# Engineering an antibody Fv against a thiol-disulfide oxidoreductase

The target, an Actinomycetes thiol-disulfide oxidoreductase or one domain of it: MRRGLMLNDGDCGFCMRTAALVPRLGVDIDASTIQEVDLAALGVDADRAQVEMPYVHPDGRVDYGHRAFAAILATGPLPWRAVSRVMTSRAVDPLARRAYHWVAANREKLPGGTPSCALPPAAG

The starting Fv: VH: QVQLVESGGGVVQPGRSLRLSCAASGFTFSKYAMHWVRQAPGKGLEWVALIKDDGIEKYYADSVKGRFTISRDNSKNTVYLQVNTLRAEDTALYYCARRAPSTSGSSGYYLDYWGQGTLVTVSS VL: QSVLTQPPSVSAAPGQMVTISCSGSSSKLAILLISWYQHLPGTAPKLLIYDNNKRPSGIPDRFSGSKSGTSVTLGITGLQTGDEADYYCGTFDSSLQAWVFGGGTKLTVL

Modelled complex:
Amino acid sequence: MRRGLMLNDGDCGFCMRTAALVPRLGVDIDASTIQEVDLAALGVDADRAQVEMPYVHPDGRVDYGHRAFAAILATGPLPWRAVSRVMTSRAVDPLARRAYHWVAANREKLPGGTPSCALPPAAG
Amino acid sequence: QVQLVESGGGVVQPGRSLRLSCAASGFTFSKYAMHWVRQAPGKGLEWVALIKDDGIEKYYADSVKGRFTISRDNSKNTVYLQVNTLRAEDTALYYCARRAPSTSGSSGYYLDYWGQGTLVTVSS
Amino acid sequence: QSVLTQPPSVSAAPGQMVTISCSGSSSKLAILLISWYQHLPGTAPKLLIYDNNKRPSGIPDRFSGSKSGTSVTLGITGLQTGDEADYYCGTFDSSLQAWVFGGGTKLTVL
């Protein structure tokens, strides 16, 4: 795999809309959806992929959620690489994780959200 | 039992229009994306259009873009295909199909139930 | 752009086994999920295999799917005359926002 692969939720209007904006960042990645690809063949955790967006690195490592977004930004121009380092810094990482999960939990209510954007119920 | 019943086909002259309907039963229609797929005489299956559960996101094959319009009425459990500016190459059996639901064990990117089709013949 | 290629026809005797291939020019096919459909003359198409190798309820286990890289195959064992049909592979390509079907394979049971 020459470029990393961003895997968004193809059934979620918000997720598809935000994914359409990613090329404008100048990042060097490919994009697809969690529904159209064989997640097991890519080493992606299917349950986690429904909650947090995966990113598959060219070497086969997988990041999820805000760390996936940080990894995507790291492929881009210098300003975005700097943002990536800040997002994953010791001080900011917990805040970025919480912000990501808030957005993920509320994406059905955001512009372009659909009922299929709703996160699956937490495992009991 | 899931059931899909197409109607509205017929023999029409080139340049004319038809409205195809697909009545759905046996499932919660409003939660499913719906597709139209056609088969010309002696040819294979050709995907035509899809409409997502929200009724807003719609996608079309290049061969029909600008001429066909997909829509749905969730209160009537019905998906429609307005076929305008018909050409001889649009002659086909038109199938309605349901996209499967996405689950933790399944992508949902397959067409699990199909109707019997409605025949459109474009003839002078 | 992916174009799915299938042999136009295959044949075998009742009780025997046949395989039907589905291939594409895109390396993306290696990571895509493939589904298979049976189309018996005069009936609705029917889902046989989803997610490369899974069978829906009601499909006998003599139907199997496999995928290795870009090599995609439907296997049918214990052939019956009722299996005489057209078989299609299909996939969704999000870059096109479109379903793509193979050209179809006519199975003849001699």

Residues are numbered sequentially along each chain. Antibody residues carry the prefix VH or VL, and all others belong to the target.

The site centered on a target loop running from Ile34 to Asp38. VL Leu33 and VL Ile31 made backbone hydrogen bonds with Glu36 and Asp38, respectively, and VH Tyr109 lay against Gln35 and Glu36. On another loop, Asp11 formed a salt bridge with VH Arg99.

All structures and outcomes here were predicted computationally, and none was tested by experiment.

## Design 1: VH R99N and VL S94P

VH Arg99 paired with Asp11, and VL Ser94 hydrogen-bonded to Glu36 through both backbone and side chain. With VH R99N and VL S94P in place, the Fv was predicted to bind worse, and the starting Fv remained the working design. No reliable pose emerged. Losing the charge, or the backbone NH that proline lacks, may have been responsible.

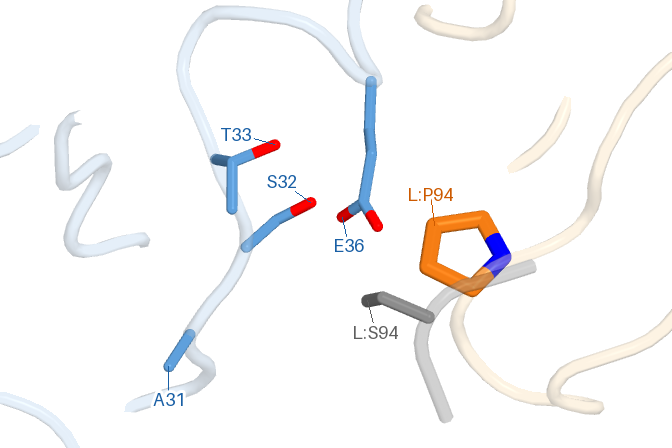
VL S94P is shown with the old side chain gray, the new one orange, and target Ala31, Ser32, Thr33 and Glu36 blue. These views use one predicted model apiece and draw its polar contacts as dashes; a bond that most other predictions lack is treated as absent in the text.

## Design 2: VL S94G

VL S94G removed the hydroxyl that bonded to Glu36. The change left predicted affinity about the same and was not kept. Glycine preserved the backbone hydrogen bond, suggesting that the hydroxyl was dispensable.

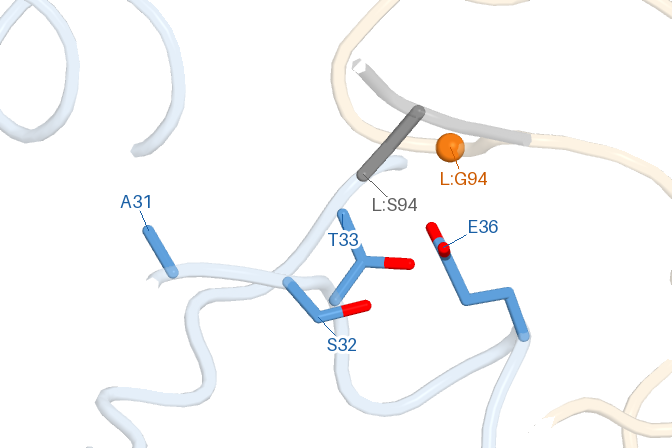
VL S94G is shown with target Ala31, Ser32, Thr33 and Glu36.

## Design 3: VH S104R

VH Ser104, in CDR-H3, only grazed Ala46, Asp47 and Gln50. VH S104R rendered the Fv a stronger predicted binder and entered the working design. The arginine rested against Asp47 and formed a salt bridge, so its reach and positive charge probably helped.

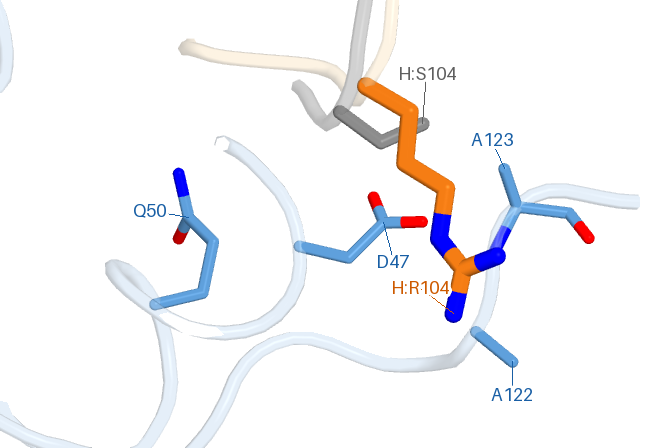
VH S104R is shown with target Asp47, Gln50, Ala122 and Ala123.

## Design 4: VH E57Q

VH Glu57, in CDR-H2, lightly touched Gly13. When the Fv took on VH E57Q, the computed result was improved binding, and the replacement was kept. Glutamine merely brushed Gly13, Met16 and Thr114, while VH Asp53 gained a hydrogen bond to Ser116. Removing a negative charge may have suited this acidic site.

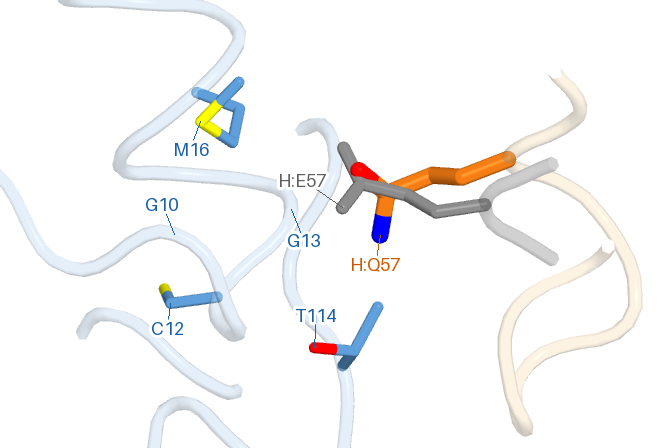
VH E57Q is shown with target Gly13, Met16 and Thr114.

## Design 5: VH G108S and VL L32I

VH Gly108 had no consistent contact, and VL Leu32 packed against Glu36. With VH G108S and VL L32I, the complex was expected to be more stable, and both were carried forward. The serine only skimmed Gln35, and the isoleucine Glu36 and Val37. VH Asp53 lost its bond to Ser116, VH Ser107 its packing on Gln35, and VL Lys28 its salt bridge to Glu36. These contacts did not explain the gain, and neither replacement could be credited alone.

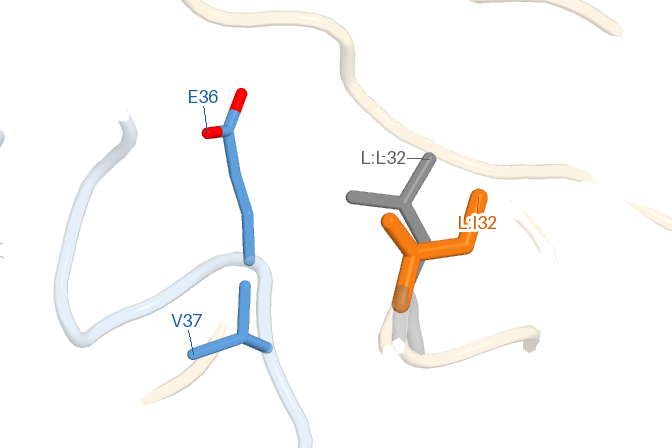
VL L32I is shown with target Glu36 and Val37.

## Design 6: VH G105A

The backbone of VH Gly105 hydrogen-bonded to Gln50. Introduced into the working design, VH G105A produced a predicted loss in binding and was dropped. That bond disappeared, as did one from the VH Thr103 backbone to Gln50. The loop may have needed a conformation that glycine adopts more readily.

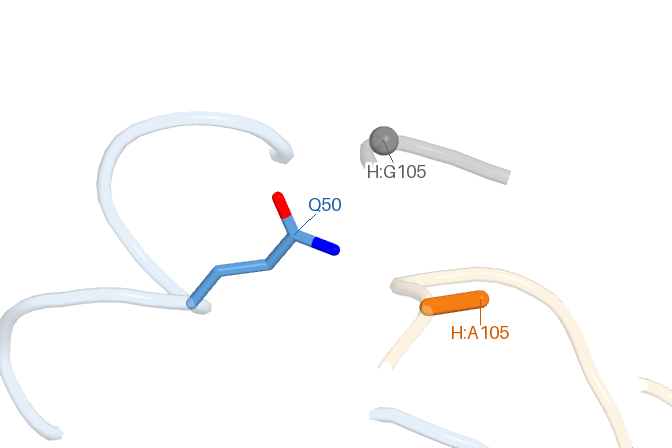
VH G105A is shown with target Gln50, the old binder superimposed on the new pose.

## Design 7: VH S107N and VH Y109S

VH Ser107 grazed Asp11, Ile34, Gln35 and Gln50. VH Tyr109 packed against Gln35 and Glu36 and shared a backbone hydrogen bond with Gln35. With VH S107N and VH Y109S in place, the Fv was predicted to bind worse, and neither was kept.

Asparagine bonded to the backbone of Ile34 and Val37 and lay against Gln35 and Leu39, but serine retained only faint contact. Losing the aromatic ring may have outweighed the gains, although the two effects were not separated.

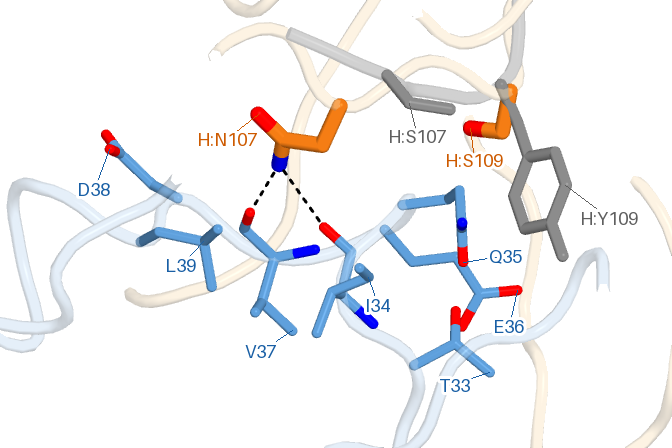
VH S107N and VH Y109S are shown with target residues Thr33 through Leu39.

## Design 8: VH S108N and VH Y109W

VH Ser108 lightly touched Gln35, beside the packed ring of VH Tyr109. Together, VH S108N and VH Y109W greatly decreased predicted affinity and were discarded. Asparagine bonded to Asp11, and tryptophan still covered Gln35 and Glu36. However, the backbone bond to Gln35 was lost, as was the packing of VL Ile31 on Val37. The larger pair may have shifted the Fv against the central loop.

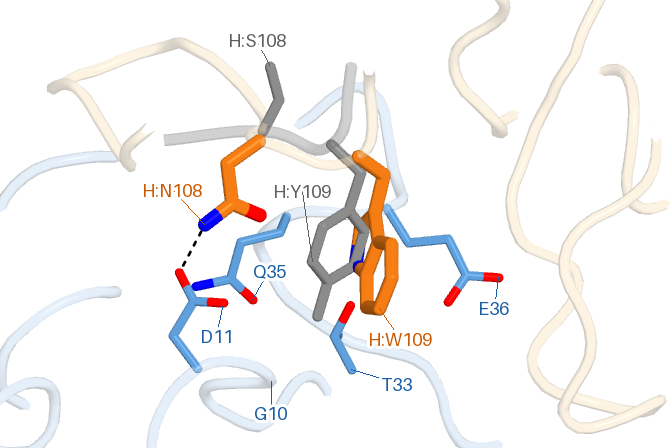
VH S108N and VH Y109W are shown with target Asp11, Gln35 and Glu36.

## Design 9: VL F92W

VL Phe92, in CDR-L3, made marginal contact with Glu36. VL F92W rendered the Fv a weaker predicted binder, so phenylalanine stayed. Tryptophan touched Glu36 just as lightly, while VH Asp53 regained its bond to Ser116 and VH Thr103 lost its bond to Gln50. The local contacts offered no clear explanation.

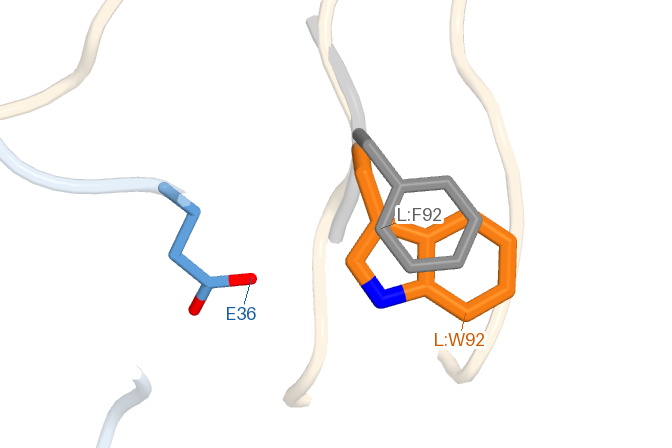
VL F92W is shown with target Glu36.

## Design 10: VH R99Q and VL I32R

VH Arg99 formed the salt bridge to Asp11, and VL Ile32 brushed Glu36 and Val37. When the Fv took on VH R99Q and VL I32R, the computed result was a loss of binding, and both were dropped. Glutamine scarcely reached Asp11, while the new arginine paired with Glu36. The new salt bridge apparently could not substitute for the old, though either replacement might have been at fault.

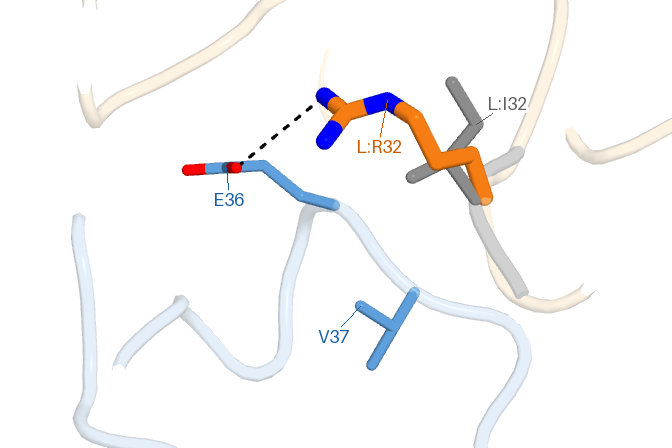
VL I32R is shown with target Glu36 and Val37.

## Design 11: VL S95N

VL Ser95 only just reached Glu36. With VL S95N, the complex was expected to be about as stable as before, and serine was retained. Asparagine grazed Ala31 instead, suggesting that neither side chain contributed much.

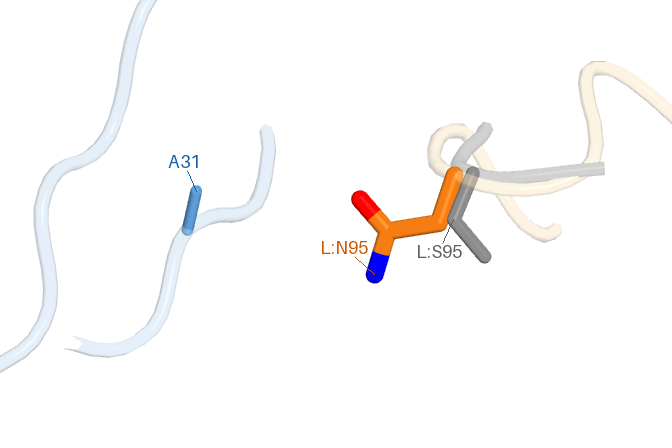
VL S95N is shown with target Ala31.

## Design 12: VL S94L

VL Ser94 still held Glu36 through backbone and hydroxyl. Introduced into the working design, VL S94L produced a predicted loss in binding and was rejected. Leucine kept the backbone bond and packed against Gly10, Thr33, Gln35 and Glu36, but VH Tyr109 lost its packing on Gln35. Because glycine had been tolerated, crowding was a likelier cause than the missing hydroxyl.

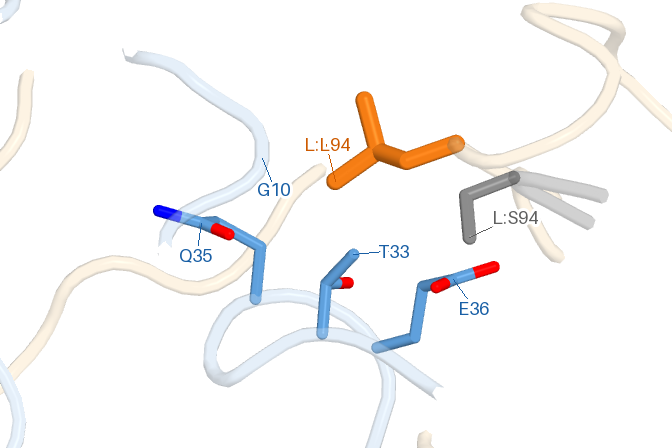
VL S94L is shown with target Gly10, Thr33, Gln35 and Glu36.

## Design 13: VH S107E

VH Ser107 sat loosely among Asp11, Ile34, Gln35 and Gln50. With VH S107E in place, the Fv was predicted to bind far worse, and serine stayed. Glutamate only skimmed Gln35, and VH Thr103 lost its bond to Gln50. VH Arg104 now paired with Asp9 and approached the like charge of target Arg107. Repulsion from acidic residues such as Asp11 may have rearranged CDR-H3.

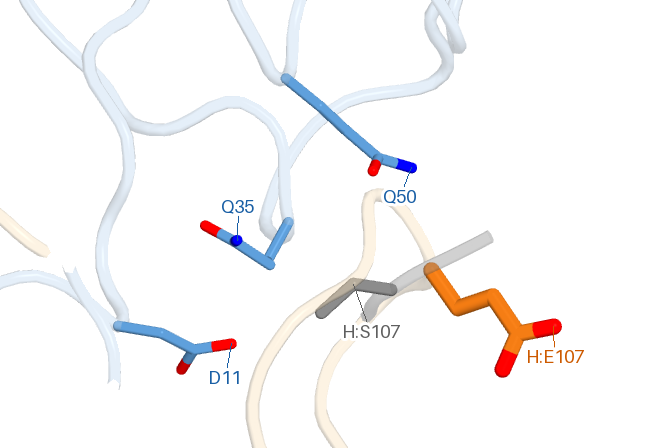
VH S107E is shown with target Asp11, Gln35 and Gln50.

## Design 14: VL N52H and VL S94K

VL Asn52, in CDR-L2, lightly touched Asp38, and VL Ser94 bonded to Glu36. VL N52H and VL S94K sharply decreased predicted affinity and were discarded. The pose was too uncertain to interpret. Lysine may have been too large, as leucine seemed to be, but the histidine could also have contributed.

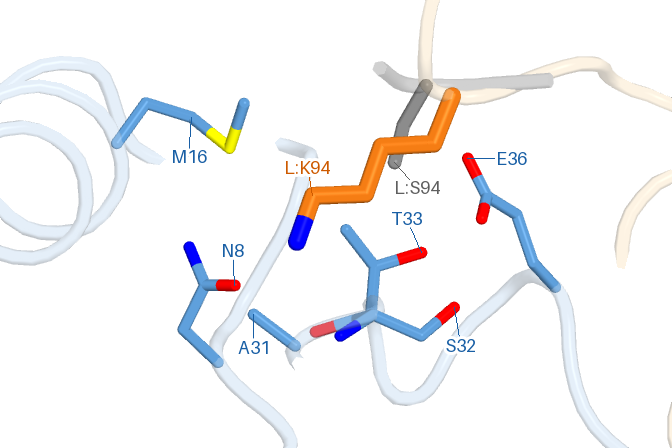
VL S94K is shown with target Ala31, Ser32, Thr33 and Glu36.

## Design 15: VH S108T and VH Y109T

VH Ser108 brushed Gln35, while VH Tyr109 lay across Gln35 and Glu36. VH S108T and VH Y109T rendered the Fv a weaker predicted binder and were not adopted. VH Thr108 remained marginal. VH Thr109 packed against Gln35 but lost the backbone bond and the packing on Glu36. A short, branched side chain was probably a poor substitute for the ring, although it was not tested alone.

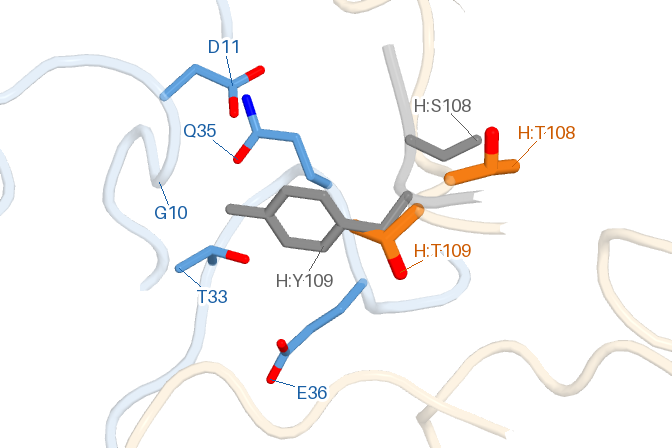
VH S108T and VH Y109T are shown with target Asp11, Gln35 and Glu36.

## Design 16: VH S106I

VH Ser106 made only glancing contact with Gln50. When the Fv took on VH S106I, the computed result was improved binding, and the replacement joined the working design. Isoleucine packed against Ile34 and Gln35 in the central loop and the helical residues Ala46 and Gln50. Burying a nonpolar side chain there probably outweighed the loss of the VH Thr103 bond to Gln50.

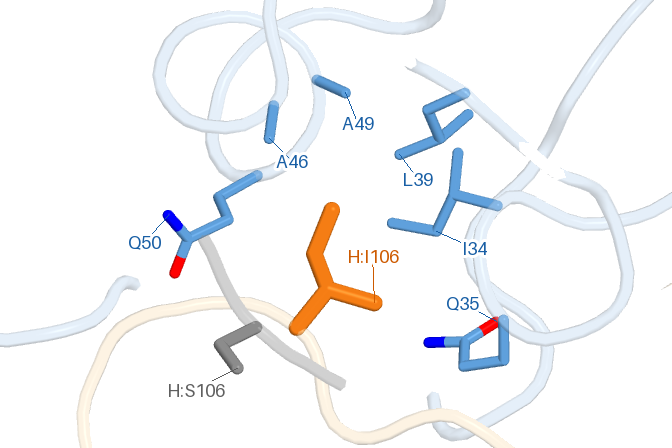
VH S106I is shown with target Ile34, Gln35, Ala46 and Gln50.

## Design 17: VL I31F

VL Ile31, in CDR-L1, rested on Val37 and shared a backbone hydrogen bond with Asp38. With VL I31F, the complex was expected to be less stable, so isoleucine stayed. Phenylalanine preserved both interactions and added packing against Met1, Leu5 and Leu42, so the contacts did not account for the loss.

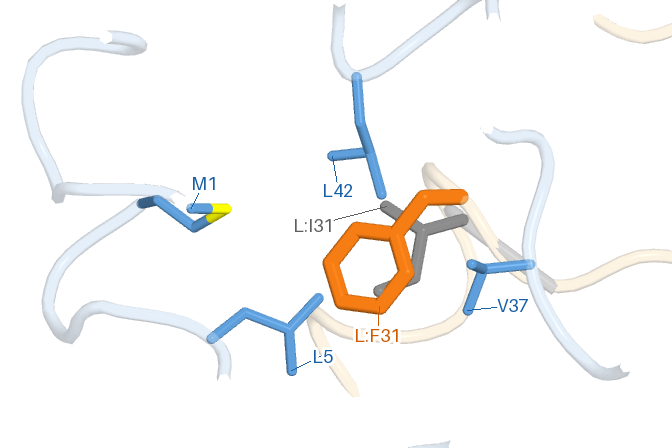
VL I31F is shown with target Met1, Leu5, Val37 and Leu42.

## The final design

The best overall was design 16: VH: QVQLVESGGGVVQPGRSLRLSCAASGFTFSKYAMHWVRQAPGKGLEWVALIKDDGIQKYYADSVKGRFTISRDNSKNTVYLQVNTLRAEDTALYYCARRAPSTRGISSYYLDYWGQGTLVTVSS VL: QSVLTQPPSVSAAPGQMVTISCSGSSSKLAIILISWYQHLPGTAPKLLIYDNNKRPSGIPDRFSGSKSGTSVTLGITGLQTGDEADYYCGTFDSSLQAWVFGGGTKLTVL

It carried VH E57Q, VH S104R, VH S106I, VH G108S and VL L32I. It was predicted to bind far better than the starting Fv, with moderate confidence in the modelled interface.

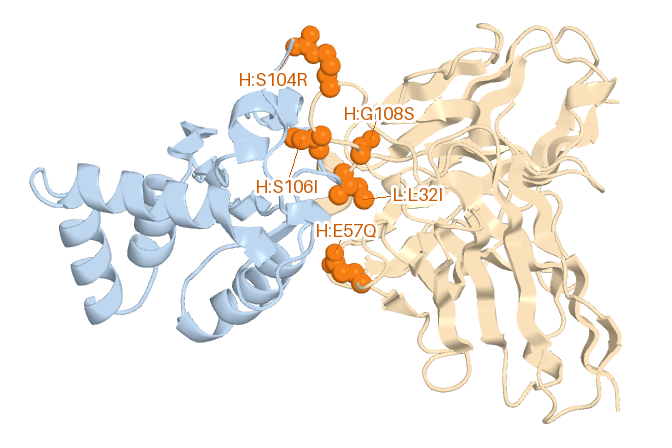
The final complex is shown with the target pale blue, the Fv pale orange, and side chains that differ from the start as orange spheres.

## What this target wants from a binder

The predictions favored a hold on the Ile34 to Asp38 loop through the backbone bonds and aliphatic packing of VL Ile31 and VL Leu33, the ring of VH Tyr109, and a small residue at VL 94 whose backbone bonds to Glu36. Alongside these, VH Arg99 supplied a positive charge for Asp11, VH Lys52 bonded to the Gly10 backbone, and VH Asp54 rested on Thr114. The case for VH Arg99 and VH Tyr109 came from their contacts and from paired replacements only.

Single replacements favored nonpolar isoleucine at VH 106, neutral glutamine over glutamate at VH 57, and glycine over alanine at VH 105. They also favored arginine at VH 104, although its salt bridge to Asp47 did not persist in the final model.

The predictions argued against a negative charge at VH 107, bulkier side chains at VL 31, VL 92 and VL 94, and giving up VH Arg99 or VH Tyr109 for contacts elsewhere. Added contacts alone were a poor guide, and the clearest packing gain came where a small, scarcely engaged side chain had room to grow.